# A minibinder and its interface with a plasmid stabilization protein

The starting design is an 88-residue minibinder that rests two helices and a tail against a plasmid stabilization protein from Gammaproteobacteria. All structures and effects on binding described here are computed, not measured.

Target sequence: MRMIKTRFYIQQLQMILKYIALDNPYAALGFEKELQAKLNLVLTQPYLCRASRYMDDPSYRDLIHQGYTLIYKIHKDHLLLLDIFKWQVR

Starting design: NKEVVLELLKIAAELDKTKSRKKKSEYMDQMYSVVSEGDLSYEDMTAELAKQAAKMPATPANKGIVATVAAALFVFFLPKRDPNEINQ

Computed backbone of the complex, before any changes:
Amino acid sequence: MRMIKTRFYIQQLQMILKYIALDNPYAALGFEKELQAKLNLVLTQPYLCRASRYMDDPSYRDLIHQGYTLIYKIHKDHLLLLDIFKWQVR
Amino acid sequence: NKEVVLELLKIAAELDKTKSRKKKSEYMDQMYSVVSEGDLSYEDMTAELAKQAAKMPATPANKGIVATVAAALFVFFLPKRDPNEINQ
Repeated sequence: MRMIKTRFYIQQLQMILKYIALDNPYAALGFEKELQAKLNLVLTQPYLCRASRYMDDPSYRDLIHQGYTLIYKIHKDHLLLLDIFKWQVR
Repeated sequence: NKEVVLELLKIAAELDKTKSRKKKSEYMDQMYSVVSEGDLSYEDMTAELAKQAAKMPATPANKGIVATVAAALFVFFLPKRDPNEINQ
């Protein structure tokens, strides 16, 4: 199973990493490394995370990471990463 | 390569001395601007950073400066490094 990232997801992640890096550059690098490790686990168990509270379709899932919510969609042969944001912003 | 990385290290040193989040953001934007003016790949920039870092005394302050540059490069090149990106 492949992982596909939307441009919007990448832009949102870039903004989050910029914010974290202003405070602690090691934390920004660790955020991404740990997030990728969680995403690798999700690739083996796509339904592990709860159905998204932001979409009315059970193929959309919410992954919680360090207070951020990542929304992905399960397809037959890939996961589609759609968005990542902080709880209070959404 | 070398001149761009040395400039990034100078800006990162100023960023690390600053407590103001607004000023830190301005320094970070300066770093991104310097990277954008270059014609270098992520791999070339990180290799040059490692070369310059090896010449620096291994102090906590210098390690922080290097980490700041590494984070800036990683963040700047993030959209350009993902060959599986699709626009939806």

The binder's second helix lies against target K18, Y19, A21 and L22. Its fourth helix covers a helical surface that includes target L13, Q14, L17, P25, Y26 and L29, and its tail pairs backbone to backbone with target K5 and R7. Each design below is made from the parent, meaning the best design so far. Residues belong to the binder unless marked as the target's.

## The fourth helix

F76 only grazes target Q14. How does F76S stack up against the parent on predicted binding?

Roughly level, so the parent stays. Serine grazes the same residue, while R21 loses its hold on target Y19 and M28 leaves target L22. The aromatic ring probably adds little this far from the target.

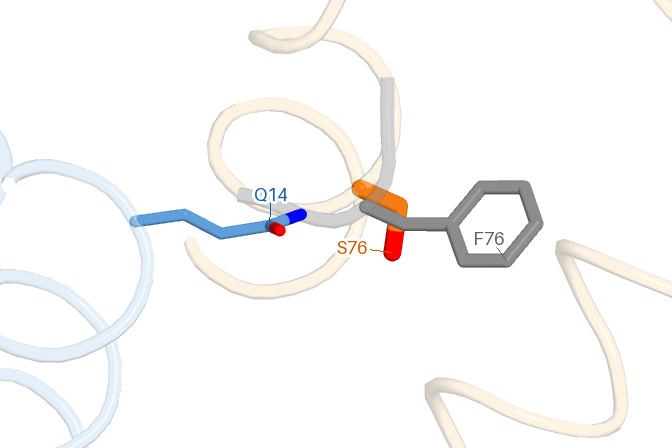
F76S beside target Q14, with the old side chain gray, the new one orange and target residues blue. In every panel, a dashed line is a polar contact in that particular model; the text counts only contacts that most of the models share.

F74 packs against target L17, L29 and E32. Does F74L make this a weaker binder?

No, it is predicted to be far stronger, and it becomes the parent. Leucine touches the same residues, and A70 now reaches target L29. A smaller hydrophobic side chain may let the helix settle more comfortably here.

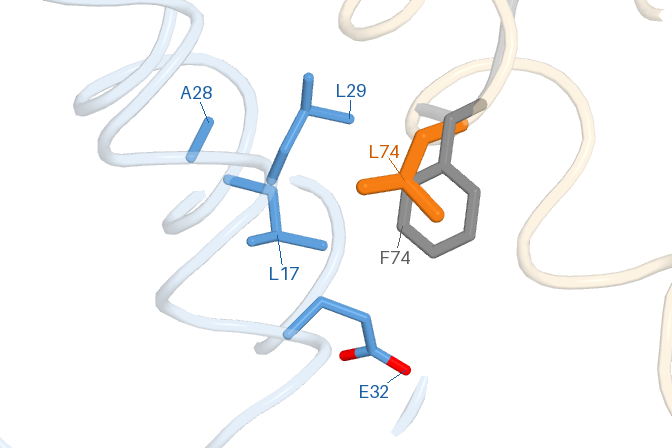
F74L among target L17, A28, L29 and E32.

P79 rests on target I10 and Q14. Does P79L gain or lose affinity?

It loses predicted affinity and is dropped. Leucine adds contact with target Q11, and V75 meets target Q14, but D82 loses its salt bridge to target K5. Proline may shape the end of the helix so that the tail leaves in a useful direction.

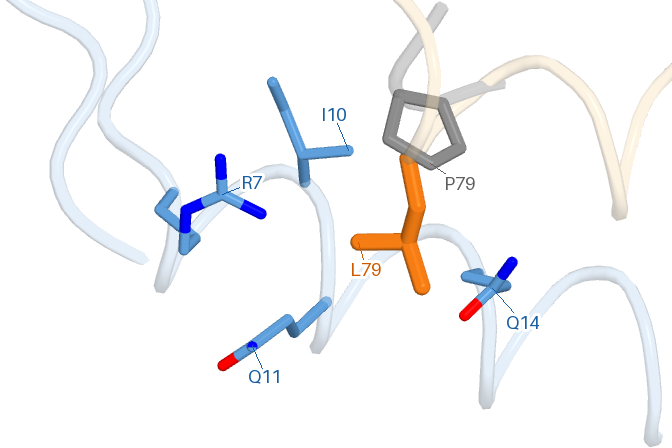
P79L with target R7, I10, Q11 and Q14.

## The fourth helix and the tail

A71 sits against target P25, while E85 in the tail just brushes target I4 and K5. How does A71L+E85M compare with the parent?

About even in modelled binding, and neither change is kept. L71 shifts to target A21, A28 and L29, and M85 lies on target R7 and I10. Losses on the second helix may offset these gains, including the R21 hydrogen bond to target Y19 and the D29 salt bridge to target K18.

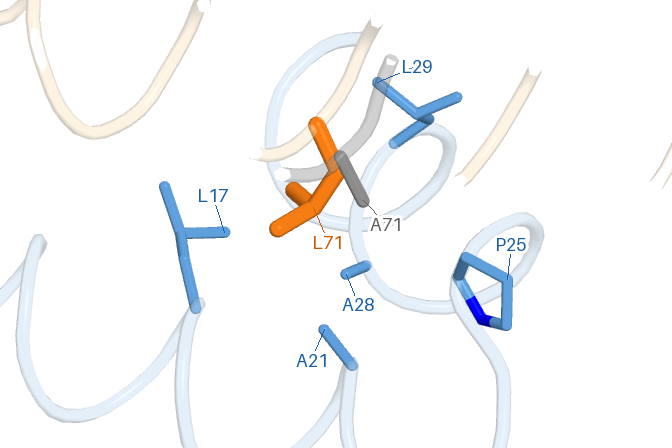
A71L with target L17, A21, P25, A28 and L29.

F76 skims target Q14, and the terminal Q88 leans on target R7. Does F76S+Q88I weaken binding?

No, predicted binding is essentially unchanged, and the parent stands. S76 makes no lasting contact, while I88 moves onto target T6 and L80. The tail gains a backbone hydrogen bond to target R7, but the second helix again loses its polar links to target K18 and Y19, perhaps an even trade.

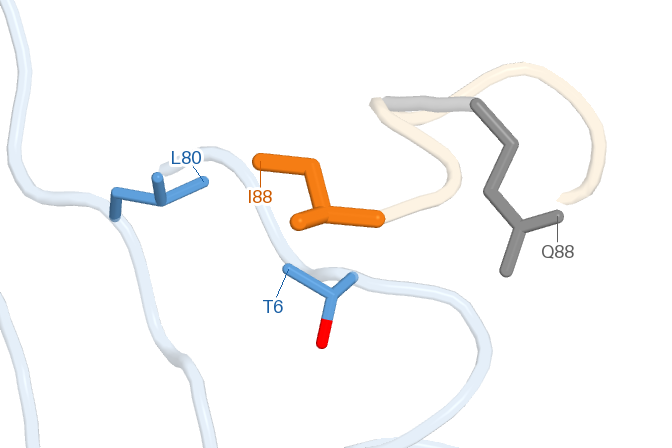
Q88I near target T6 and L80, with the old binder laid onto the new pose.

G64 lies at the fringe of target P25 and Y26, and Q88 touches target R7. Does affinity rise or fall with G64V+Q88D?

Neither, in the prediction, so both changes are set aside. V64 remains at the fringe, and D88 forms a salt bridge with target R7. A charge pair at a chain end may be too exposed to water to add much.

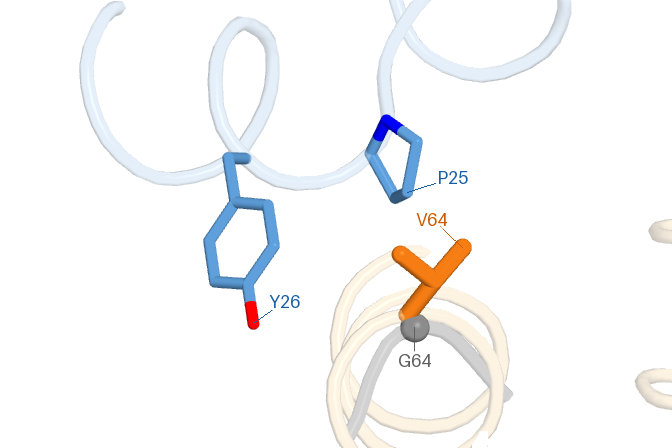
G64V beside target P25 and Y26.

E85 has only glancing contact with target I4 and K5. Where does E85V stand against the parent?

Ahead of it in predicted binding, and the change is carried forward. Valine itself hardly touches target K5, but neighbouring N84 gains a backbone hydrogen bond to that residue. The benefit may be indirect, with valine encouraging the extended shape needed to pair with the target's strand.

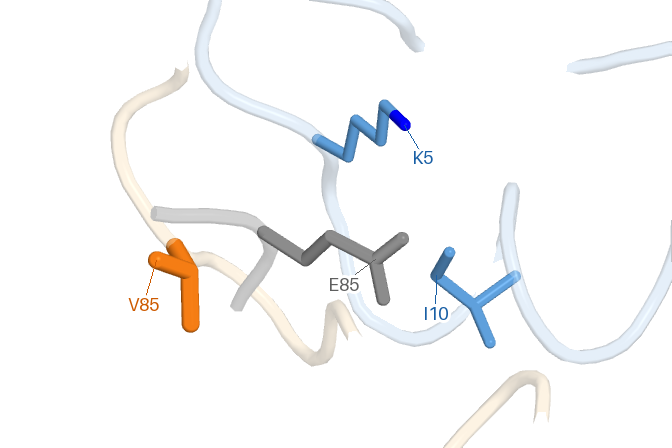
E85V with target K5 and I10.

I86 packs against target I4 on that strand. Is the I86W design a weaker binder?

Yes, it is predicted to be weaker, and isoleucine stays. W86 makes a backbone hydrogen bond with target K5 but gives up the packing on target I4. Its broad ring probably fits poorly where a compact aliphatic side chain sat.

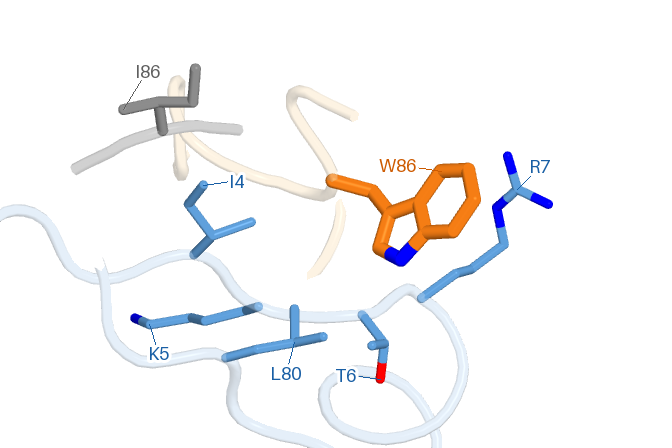
I86W with target I4, K5, T6, R7 and L80, the old binder laid onto the new pose.

A67 nestles against target P25 and Y26, and V85 grazes target K5. Does A67W+V85Y gain or lose affinity?

It loses computed affinity and is not kept. Y85 reaches target T6, R7 and I10, but W67 no longer touches target P25, and the backbone hydrogen bond between K63 and target Y26 disappears. Crowding at position 67 is a plausible cause, though the two changes cannot be separated.

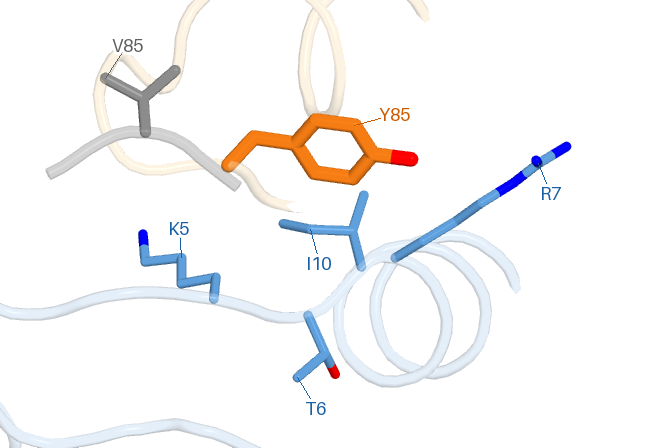
V85Y with target K5, T6, R7 and I10.

L78 lies on target L13 and Q14, and I86 on target I4. How does L78F+I86E measure up to the parent?

Far behind in predicted binding, so the parent remains. F78 extends its reach to target I10 and L17. E86 pairs with the backbone of target K5 and R7 and touches target L80, but leaves target I4. The ring may crowd the helix, the charge may be costly among hydrophobic neighbours, or both.

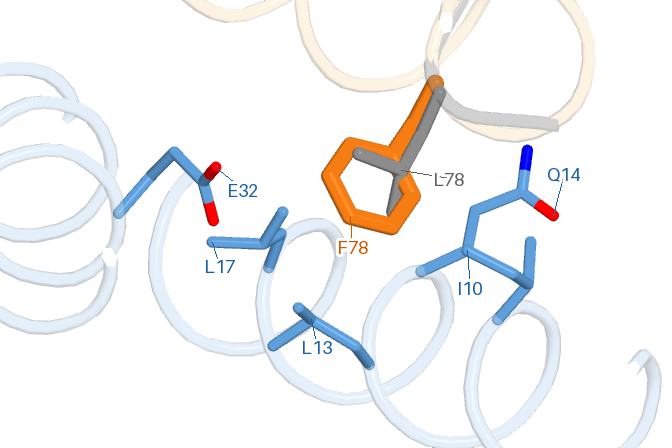
L78F among target I10, L13, Q14, L17 and E32.

## The second helix and the tail

D29 forms a salt bridge with target K18. Does reversing its charge with D29K weaken binding?

No, modelled binding stays about the same, and the parent is retained. K29 has no stable partner on the target, and M28 slips off target L22. The salt bridge appears to contribute little.

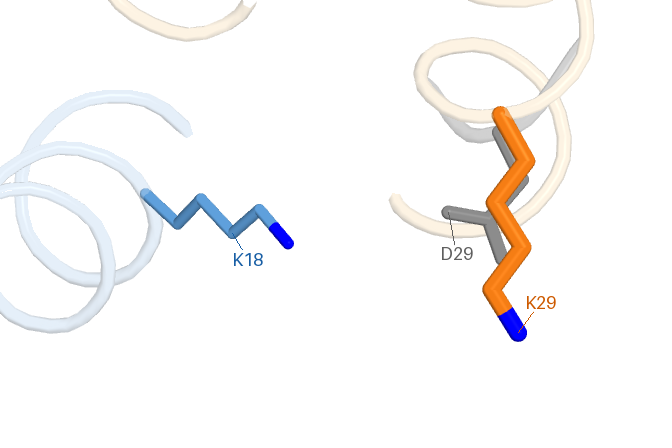
D29K beside target K18.

K24 rests on target L22, while V85 brushes target K5. Is affinity gained or lost with K24W+V85I?

A great deal is lost in the prediction, and the pair is dropped. W24 spreads over target K18, A21 and L22, and I85 meets target R7 and I10. Meanwhile R21 loses its hydrogen bond to target Y19, and S25 and M28 leave target L22. Tryptophan may displace its neighbours, although a cost from V85I cannot be excluded.

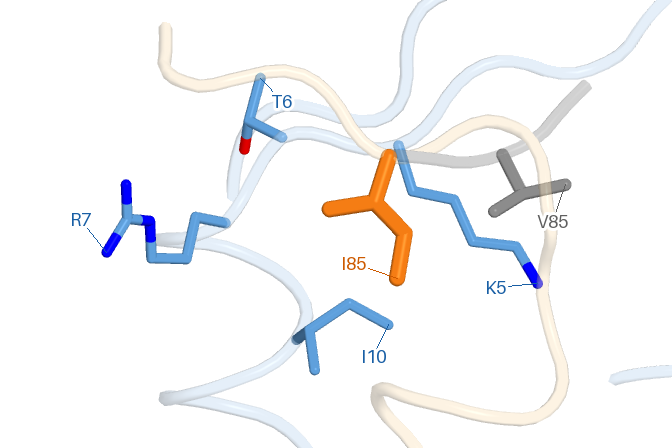
V85I with target K5, T6, R7 and I10.

R21 lies against target Y19 and hydrogen bonds to its backbone, and I86 contacts target I4. How does R21K+I86L fare against the parent?

It falls behind in predicted binding and is left aside. Neither new residue holds a steady contact. Lysine lacks arginine's flat guanidinium group, and leucine branches differently from isoleucine, so shape may matter at either site even when charge and hydrophobicity are preserved.

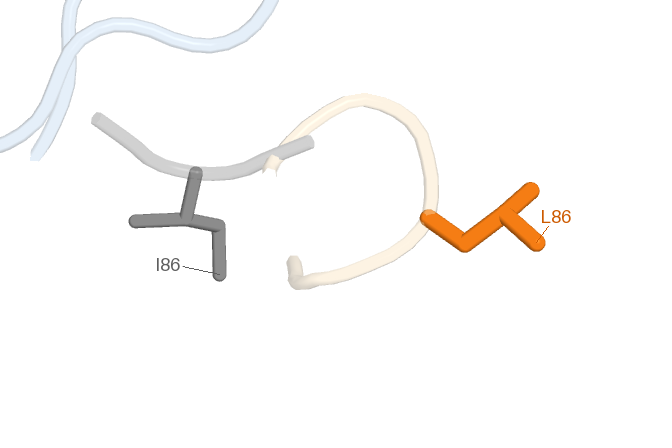
I86L with the old binder laid onto the new pose and no target residue close enough to draw.

N84 pairs with the backbone of target K5. Does N84E make binding weaker?

No, it is predicted to be about the same, and the parent stays. E84 keeps the pairing, touches target I4 and adds a salt bridge to target R2. The backbone bond, which either residue can supply, may be what counts here.

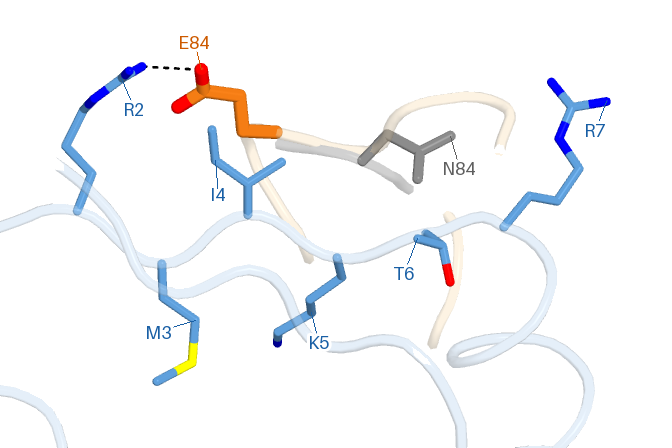
N84E alongside target R2, M3, I4, K5, T6 and R7.

## The two helices on the target's helical face

L74 contacts target L17, L29 and E32. Does L74I gain or lose affinity?

It loses predicted affinity, so leucine remains. Isoleucine keeps target L29 and E32 but misses target L17, while T68 picks up target P25. Branching close to the backbone may suit this helical site less well.

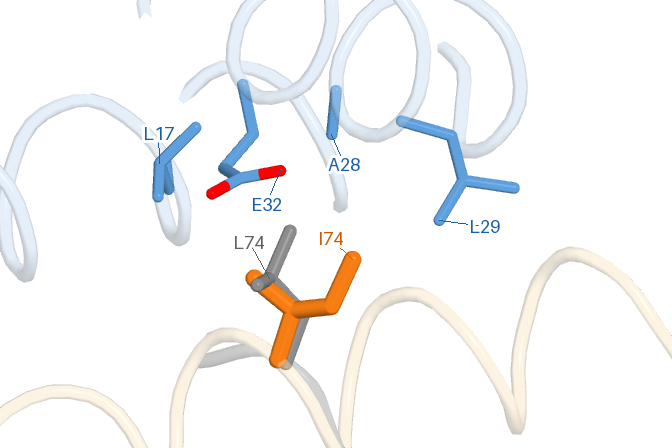
L74I among target L17, A28, L29 and E32.

With L74 on that same patch and L78 on target L13 and Q14, how does L74P+L78F stack up?

Far behind the parent in the prediction, and it is discarded. The binder cannot be placed reliably, so there are no contacts to interpret. Proline lacks the backbone NH that a helix uses for hydrogen bonding and may distort this one. However, L78F also appears in an earlier large loss and may share the blame.

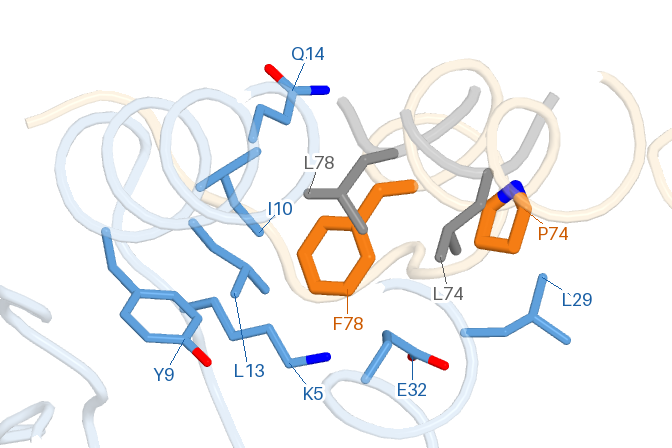
L74P+L78F with target K5, Y9, I10, L13, Q14, L29 and E32.

Y32 leans on target K18, while V75 packs against target L17 and K18 and makes a backbone hydrogen bond with target Q14. Does Y32F+V75I give a weaker binder?

No, a stronger one by prediction, and both changes are kept. F32 and I75 preserve those contacts, and I75 also packs against target Q14. S25 leaves target L22 to hydrogen bond with target K18, which M28 now touches too, while L74 loses target L17. Closer enclosure of the target lysine's long side chain may explain the gain, but neither change can be credited alone.

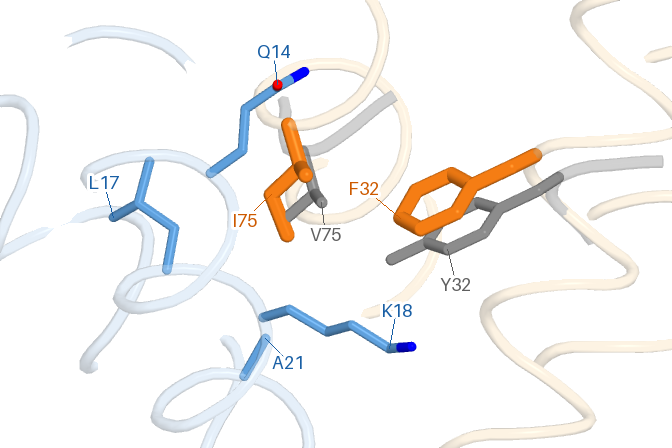
Y32F+V75I with target Q14, L17, K18 and A21.

## The whole interface

The best design of the series carries Y32F+F74L+V75I+E85V. Its predicted binding is far better than the start's, and its interface is modelled with confidence.

Final sequence: NKEVVLELLKIAAELDKTKSRKKKSEYMDQMFSVVSEGDLSYEDMTAELAKQAAKMPATPANKGIVATVAAALLIFFLPKRDPNVINQ

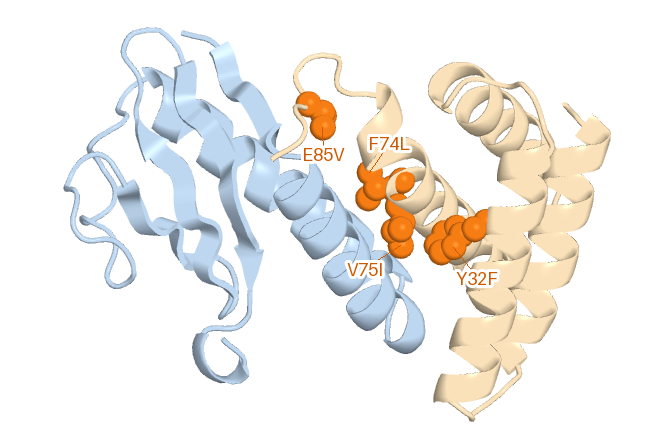
The final complex, with the target pale blue, the binder pale orange and side chains that differ from the start as orange spheres.

What does this target want from a binder?

On the fourth helix, the predictions favor aliphatic side chains of moderate size. The clearest preference is leucine at 74, near target L29 and E32, over phenylalanine or isoleucine. I75 and L78 cover target L13, Q14, L17 and K18, proline is preferred to leucine at 79, and a small A67 fits against target P25 and Y26.

On the second helix, the favored arrangement has R21 bonded to the backbone of target Y19, with S25, M28 and F32 gathered around target K18. F32 and I75 are supported only as a pair. In the tail, the predictions favor backbone pairing with target K5 and R7, valine at 85, and isoleucine at 86 against target I4, T6 and L80.

They disfavor tryptophan at 86 and, on the less certain evidence of paired changes, tryptophan at 24 or 67, phenylalanine at 78, proline at 74 and glutamate at 86. Extra salt bridges from 84 or 88 bring no evident predicted gain, and a larger side chain that touches more of the target is no assurance of better predicted binding.